Interviewer: The target is a TrkA domain protein from Amycolatopsis, possibly a single domain of it: METESHRLPGHRRVHHVRTRSGEHLAVLHSGAGRSLLLYGTDDPDTPERSIALDGDEADRIAELLHAEPIRDRLDDLERRLDGLAC

The starting nanobody, numbered sequentially, is: EVQLVESGGGLVQPGGSLRLSCAASGRTSSVFEMGWYRQAPGKGRELVAGIELITGSIGYADSVKGRFTISRDNAKNTLYLQMNSLRPEDTAVYYCAFLRVPGFGASRGNLGYWGQGTLVTVSS

Predicted complex (target, then binder):
């Protein structure tokens, strides 16, 4: 995964991401808000889609990207413990 | 390439109005946002109002919301800022900017186009 970051006027920053599969997106920071900028293959300089998120929405999406649901972790541990303990 | 020329600044009394214009020449392809910025003495440059071209979404700084209106005339390639109920704290140099958000390494040197700035002074 490649990342590149730049400052923008108005106390903003943009973080470009290229995944290992070659997908390109950017995250624009503007105050508490975030915008997801989605790039296509035809014009690498112009985003095709912009998705605006307020601070609460951005926090919730970050939680979805980070955390495995605790139930899934507990289920995995129970399967492993059953395999070890009788 | 884009060139931007601002006009409409001046001296106005508190509570007054001004209309700023930004005439753009050249092609505006690859522009992500058209906006007005301002810089008061001793302060950084802040975004006042902007139009995101992909969605048409308009945003305002909290300090000007309800008093300023951004608009554009697509036929004349002109951006406007209508400033009403002006206050002394609105005193600043106002800049028109057409910003790009270029991809990896392709256009690192050019993040956008700026006008020369127009001075707005709000004083009794």
């Amino acid at each position: 995964m490649e990342t590149e970051s730049h400052r923008l006027p108005g106390h903003r920053r943009v973080h470009h991401v290229r995944t290992r599969s070659g997908e390109h997106l950017a995250v624009l920071h503007s105050g508490a808000g975030r915008s997801l900028l989605l790039y296509g293959t035809d014009d690498p300089d112009t985003p095709e889609r912009s998705i605006a998120l307020d601070g609460d929405e951005a926090d919730r999406i970050a939680e979805l990207l980070h955390a495995e649901p605790i139930r899934d972790r507990l289920d995995d541990l129970e399967r492993r413990l059953d395999g070890l303990a009788c | 390439e884009v060139q931007l020329v601002e006009s409409g600044g001046g001296l106005v009394q508190p509570g007054g109005s001004l209309r700023l214009s930004c005439a753009a020449s050249g092609r505006t392809s690859s522009v992500f946002e058209m906006g007005w910025y301002r810089q008061a003495p001793g302060k950084g440059r802040e975004l006042v109002a902007g139009i995101e071209l992909i969605t048409g979404s308009i945003g305002y700084a909290d300090s000007v919301k309800g008093r300023f209106t951004i608009s554009r005339d697509n036929a004349k390639n002109t951006l406007y800022l209508q400033m009403n109920s002006l206050r002394p704290e609105d005193t600043a140099v106002y800049y028109c900017a057409f910003l790009r958000v270029p991809g990896f390494g392709a256009s690192r040197g050019n993040l956008g186009y700026w006008g020369q700035g127009t001075l707005v002074t709000v004083s009794s």

Designer: All structures and outcomes here are computed predictions, with no binding measured.

Interviewer: What do F32P, V101T, F104I and A106G do to the nanobody?

Designer: That candidate ranks far lower, with no reliable binding geometry. Originally, Phe32 rests against target Leu28, Leu37 and Pro47, Val101 against Val14 and Leu37, and Phe104 across a patch including Glu4, His16, Arg18 and His24. Shrinking both aromatics may sacrifice too much surface.

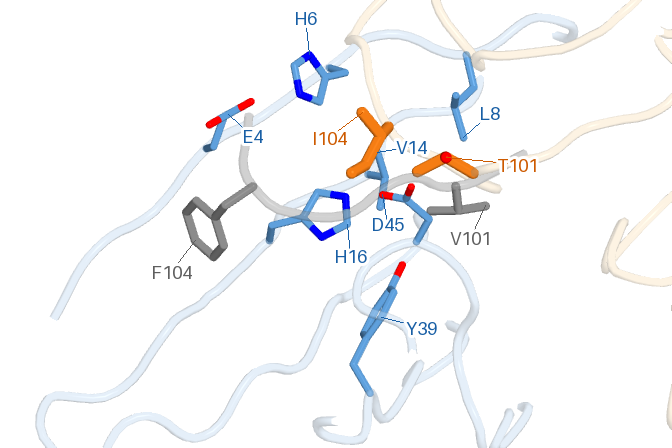
F104I and V101T overlaid on the earlier pose near target Glu4, Val14 and His16, with old side chains gray, new ones orange and target residues blue. The close-ups each come from a single predicted structure, whose polar contacts are dashed; some don't hold up in repeat predictions, and the text doesn't count them.

Interviewer: What about P102Y with L111W, both in CDR3?

Designer: They are computed to be very unfavorable, leaving the placement uncertain. Pro102's backbone had hydrogen-bonded to target His16, while Leu111 grazed Arg7 and Leu8. The large rings may crowd the loop.

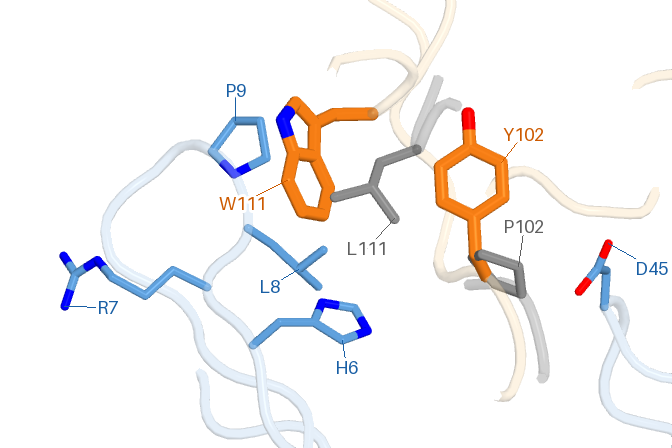
P102Y and L111W near target His6, Arg7 and Leu8.

Interviewer: And I54L with F104L?

Designer: The ranking is essentially unchanged, so the starting design stays. In CDR2, Leu54 keeps target Pro47, Glu48 and Arg49 but loses Ser50. Leu104 keeps Glu2, Glu4, His16 and Arg18 but loses Thr3, Val17 and His24. A smaller hydrophobic group seems tolerable here.

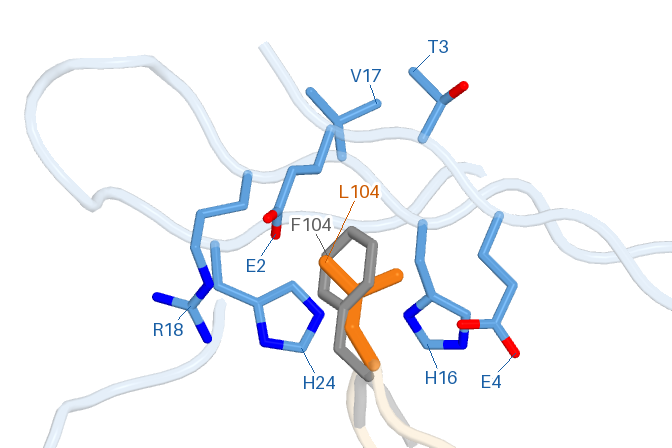
F104L beside target Glu4, His16, Arg18 and His24.

Interviewer: How do T55L, P102H, F104K and S107Y fare?

Designer: I expect a much weaker binder; no dependable pose emerges. Thr55 and Ser107 had little contact to lose. Lysine at 104 replaces a broad ring with a positive charge near target Arg18, one plausible problem among several.

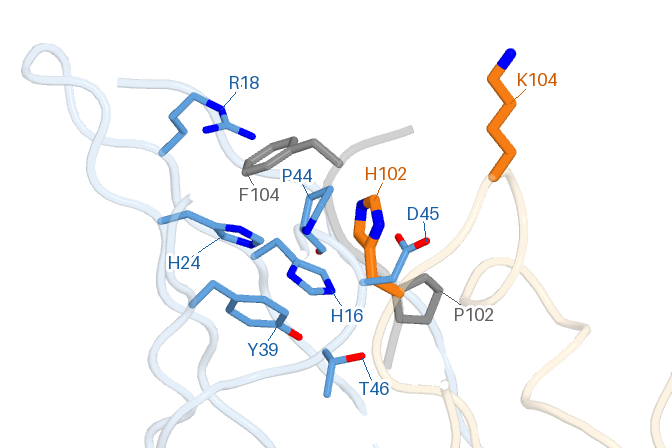
F104K and P102H overlaid on the earlier pose near target His16, Arg18 and His24.

Interviewer: Next, S30L with F104W?

Designer: This ranks lower, without a trustworthy pose. Ser30 in CDR1 only brushed target Asp43 and Thr46. Leucine may suit those polar neighbors poorly, or tryptophan may outgrow Phe104's site.

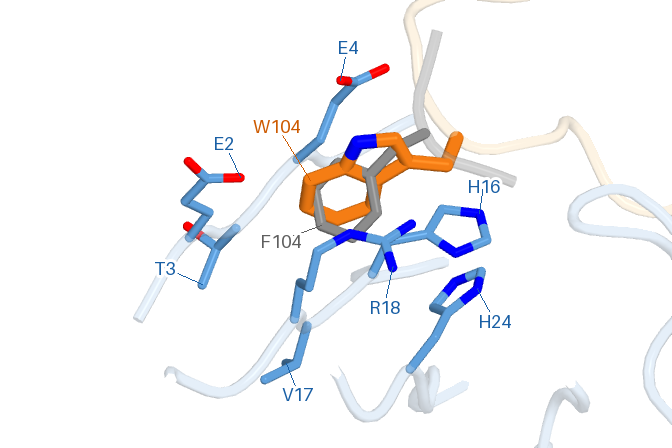
F104W beside target Glu4, His16 and Arg18.

Interviewer: What happens with V101L and P102G?

Designer: The pair is computed to be favorable and becomes the best design so far. Leu101 keeps target Leu37, trades Val14 for Pro47, and switches its backbone hydrogen bond from Tyr39 to His16, previously Pro102's partner. The binder's Gly103 bonds to target His6, giving up Asp45. Glycine's flexibility may let the loop resettle.

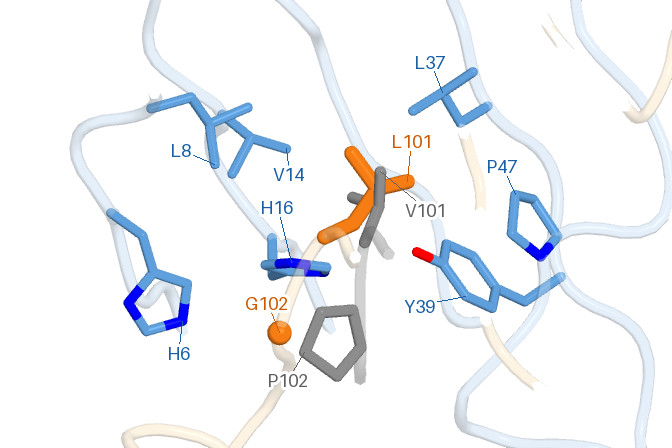
V101L and P102G near target His16, Leu37 and Pro47.

Interviewer: Then I54K, T55Q, L99I and A106R?

Designer: Together they rank higher and are carried forward. Arg106 forms a salt bridge with target Asp45, where alanine had no steady contact. Gln55 reaches further than threonine, lying against target Arg49 and Ser50 and hydrogen-bonding to Ser50's backbone. Lys54 shifts to target Glu48, and Ile99 retains Pro9. The new polar pairings plausibly help.

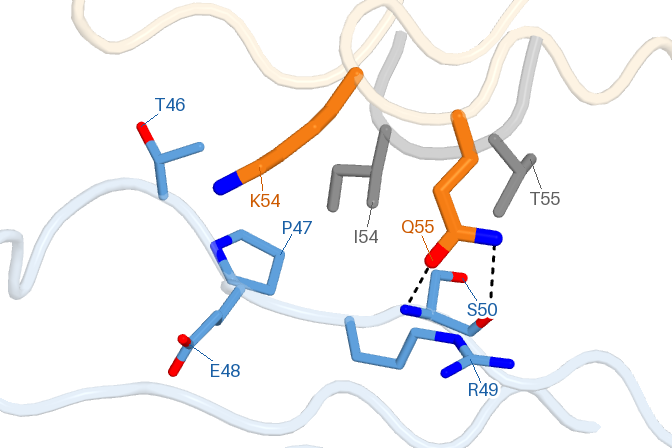
I54K and T55Q beside target Glu48, Arg49 and Ser50.

Interviewer: What about G103A and S107L?

Designer: A much weaker binder is expected, with no convincing placement. Ser107 had been hydrogen-bonding to target Glu4 and His6, which leucine's side chain cannot do. Alanine may also restrict the loop at 103.

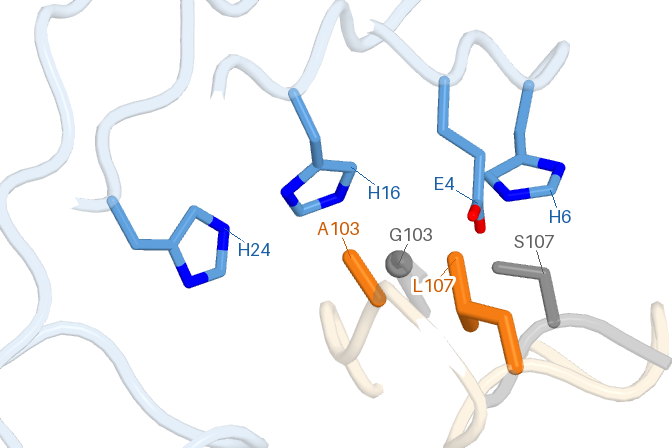
G103A and S107L near target Glu4, His6 and His16.

Interviewer: And K54R, Q55S, I99L and L101V?

Designer: They rank far below the best design so far. Arg54 only skims the target, and the shorter Ser55 loses target Arg49 and the bond to Ser50's backbone. Leu99 and Val101 preserve their predecessors' contacts, so CDR2 may be responsible.

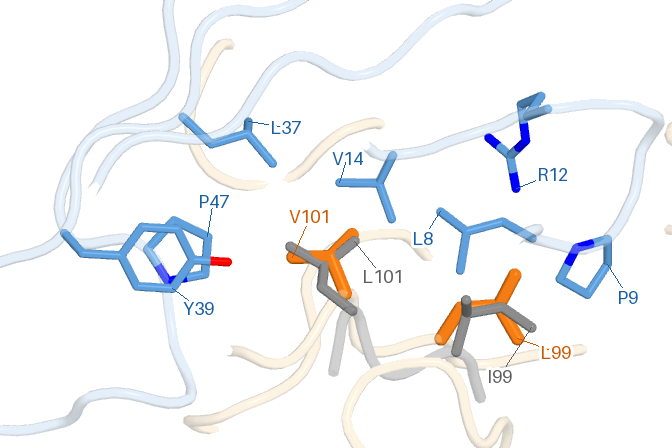
L101V and I99L near target Pro9, Leu37 and Pro47.

Interviewer: How does E33D with L101P do?

Designer: It is computed to be strongly unfavorable, and the pose becomes unreliable. Shortening Glu33 could strain its salt bridge with target Arg12. Proline lacks a backbone NH and could disrupt Leu101's bond to target His16.

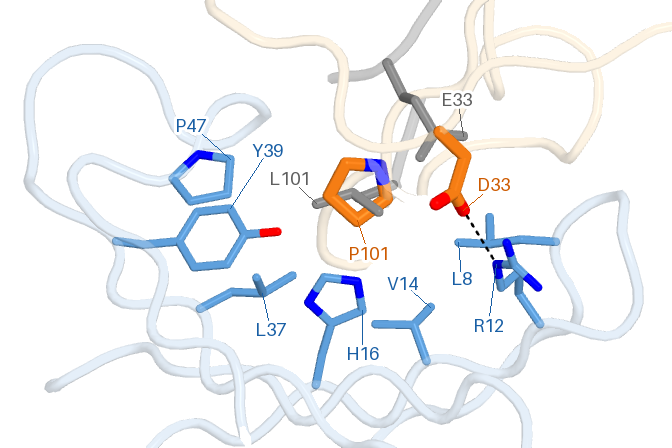
L101P and E33D near target Arg12, His16 and Leu37.

Interviewer: And F32D with G102P?

Designer: Far lower in rank, with no settled pose. Aspartate puts a charge where Phe32 covered the target's hydrophobic Leu37 and Pro47. Proline may stiffen a backbone now bonded to target His16, although the starting design accommodated it.

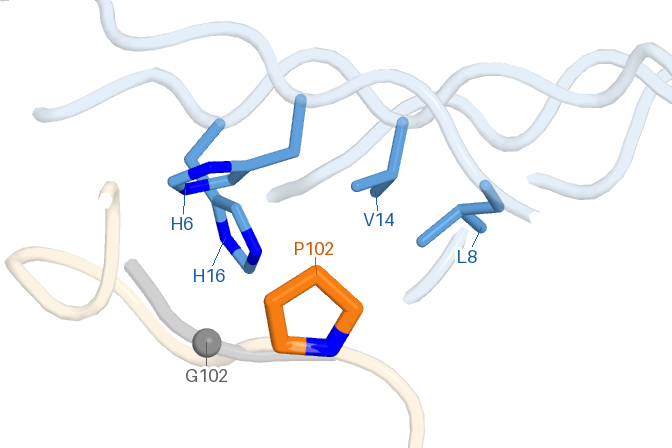
G102P near target His6 and His16.

Interviewer: What follows from L101V and F104R?

Designer: I expect much weaker binding. Val101 retains leucine's contacts, but Arg104 loses nearly all of phenylalanine's patch and its backbone bond to target Glu4. It sits against target Arg18, where the like charges probably repel.

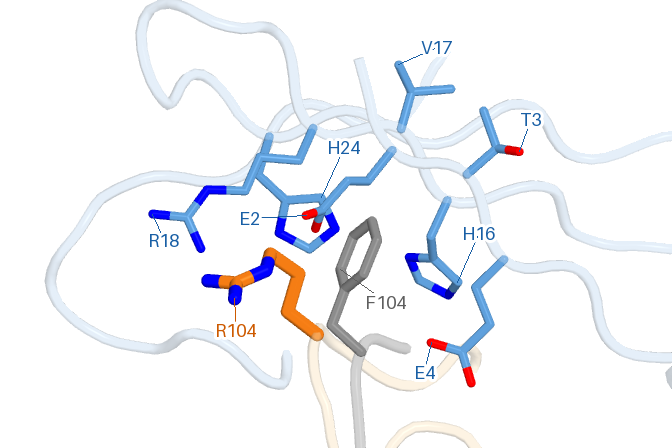
F104R beside target Glu4, His16 and Arg18.

Interviewer: What about R100L and G102N?

Designer: These are computed to be highly unfavorable, yielding no clear pose. Arg100 only grazed target Leu8, so its contacts explain little. Asparagine may disturb Gly102's backbone bond to target His16.

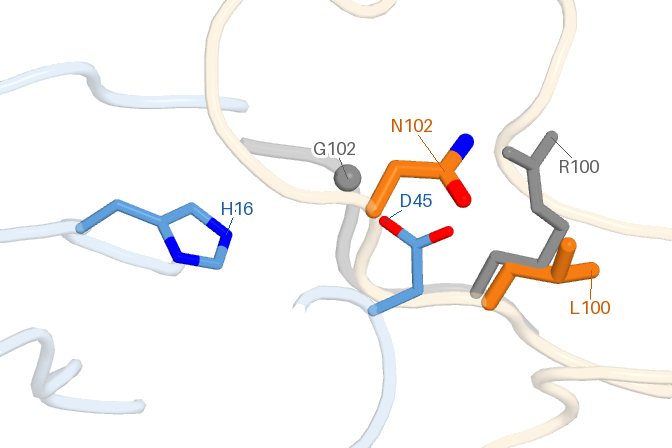
G102N and R100L near target His16 and Asp45.

Interviewer: And I99H, F104H, G105D and R106Q?

Designer: The candidate ranks much lower and cannot be placed reliably. Histidines make the contacts with target Pro9 and Phe104's patch more polar, Asp105 brings negative charge near target Glu4, and glutamine cannot keep the Asp45 salt bridge. Any could contribute.

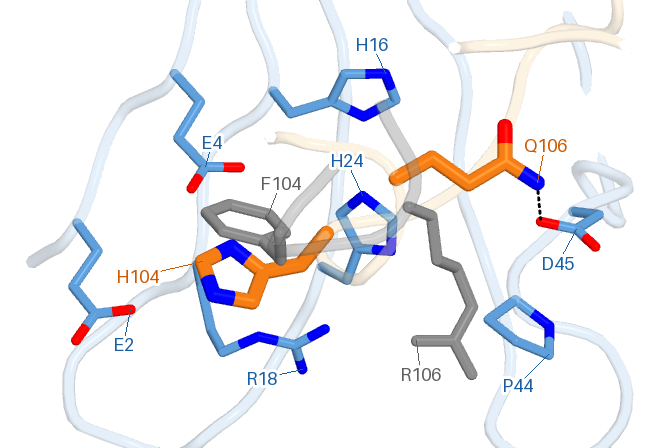
F104H and R106Q near target His16, Arg18 and Asp45.

Interviewer: How about I99L with G112A?

Designer: This is expected to be a stronger binder, and both mutations stay. Leu99 reaches target Leu8 as well as Pro9, and Ala112 lightly meets Pro9, where glycine had no steady contact. The binder's framework Leu47 gains target Arg12, though Leu101 loses Leu37. Fuller hydrophobic coverage around target Pro9 may explain it.

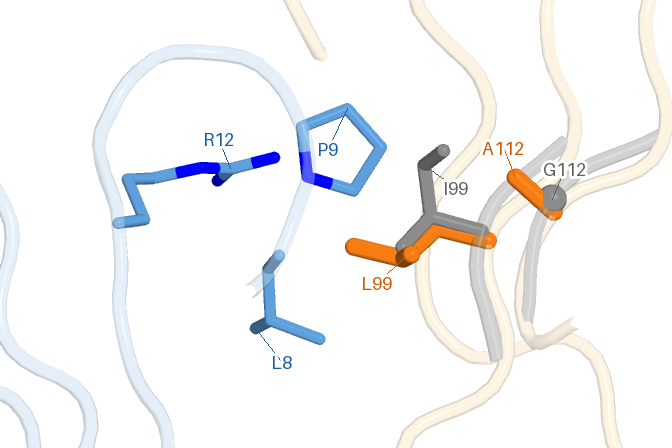
I99L and G112A near target Leu8, Pro9 and Arg12.

Interviewer: Then F32W, G102Y, F104L and R106K?

Designer: They rank far lower. Trp32 adds target Ser50 and Tyr102 keeps the His16 bond, but Leu104 covers less than phenylalanine, and Lys106 loses the salt bridge to target Asp45. Since Leu104 was tolerated earlier, the lost bridge or a rearranged loop may matter more.

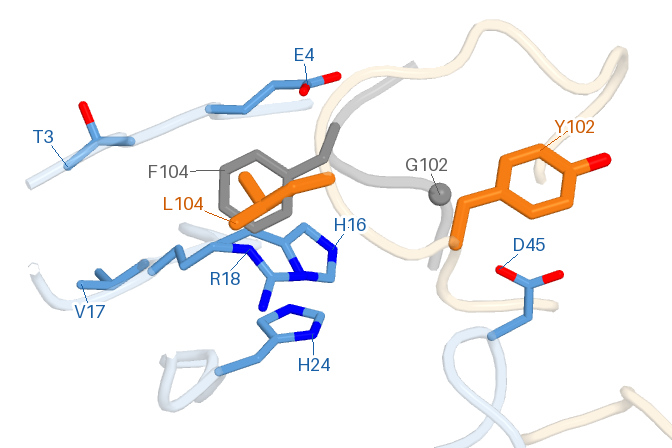
F104L and G102Y near target Glu4, His16 and Arg18.

Interviewer: What do L53T, G105R, G109D and N110D do?

Designer: The set is computed to be favorable, giving a new best design so far. The contacts don't readily explain why: positions 53, 109 and 110 make no steady contact before or after, and Arg105 only brushes target Glu4 and His6. The binder's Gly103 gains backbone bonds to target His6 and His16, while Gly102 and Phe104 lose theirs.

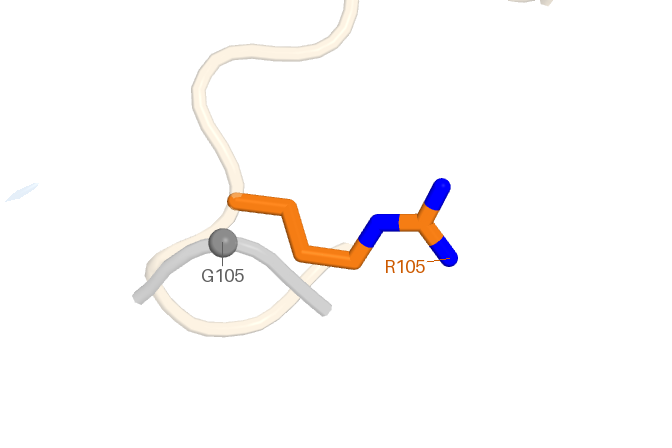
G105R, with no target residue close enough to draw.

Interviewer: And Q55D with L101V?

Designer: A far weaker binder is expected. Asp55 loses glutamine's hydrogen bonds to target Arg49 and Ser50, perhaps for lack of reach. Val101 keeps target His16 and Pro47 and adds Leu37, but neighboring Gly103 loses its bonds to His6 and His16. Either mutation could contribute.

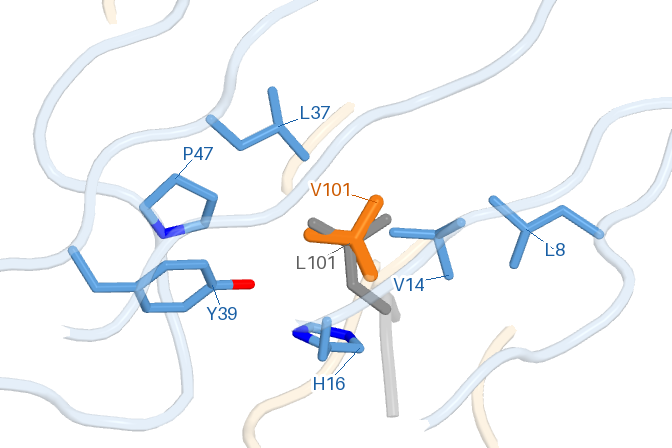
L101V near target His16, Leu37 and Pro47.

Interviewer: Which design comes out best overall?

Designer: The one carrying L53T, I54K, T55Q, V101L, P102G, G105R, A106R, G109D, N110D and G112A. It ranks far above the start, with a confidently predicted interface: EVQLVESGGGLVQPGGSLRLSCAASGRTSSVFEMGWYRQAPGKGRELVAGIETKQGSIGYADSVKGRFTISRDNAKNTLYLQMNSLRPEDTAVYYCAFLRLGGFRRSRDDLAYWGQGTLVTVSS

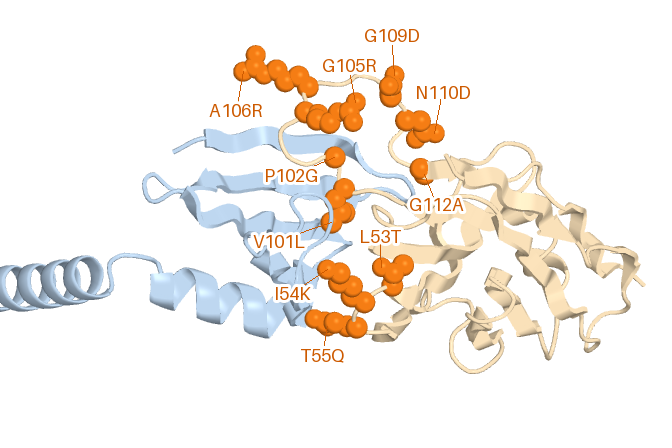
The final complex, target pale blue and binder pale orange, with side chains that differ from the start as orange spheres.

Interviewer: What does this target want from a binder?

Designer: The predictions favor hydrophobic anchors: Phe104 across the target's Glu4, His16 and Arg18 patch, Phe32 against Leu37 and Pro47, and Leu101 against Pro47. Leu99, Leu111 and the framework's Tyr37 and Trp114 cover the target around Leu8 and Pro9. Glycines at 102 and 103 appear to suit a loop whose backbone bonds to target His6 and His16.

Polar partners complete the interface: Glu33 with target Arg12, Glu52 with Ser50, Gln55 with Arg49 and Ser50, and Lys54, now bridging to Asp43. Arg106 is also favored, though its Asp45 bridge is absent from the final model.

The predictions discourage positive charge at 104, proline or aspartate at 32, bulk at 102, and shortening Gln55. Because mutations always came in groups, each individual preference remains an inference.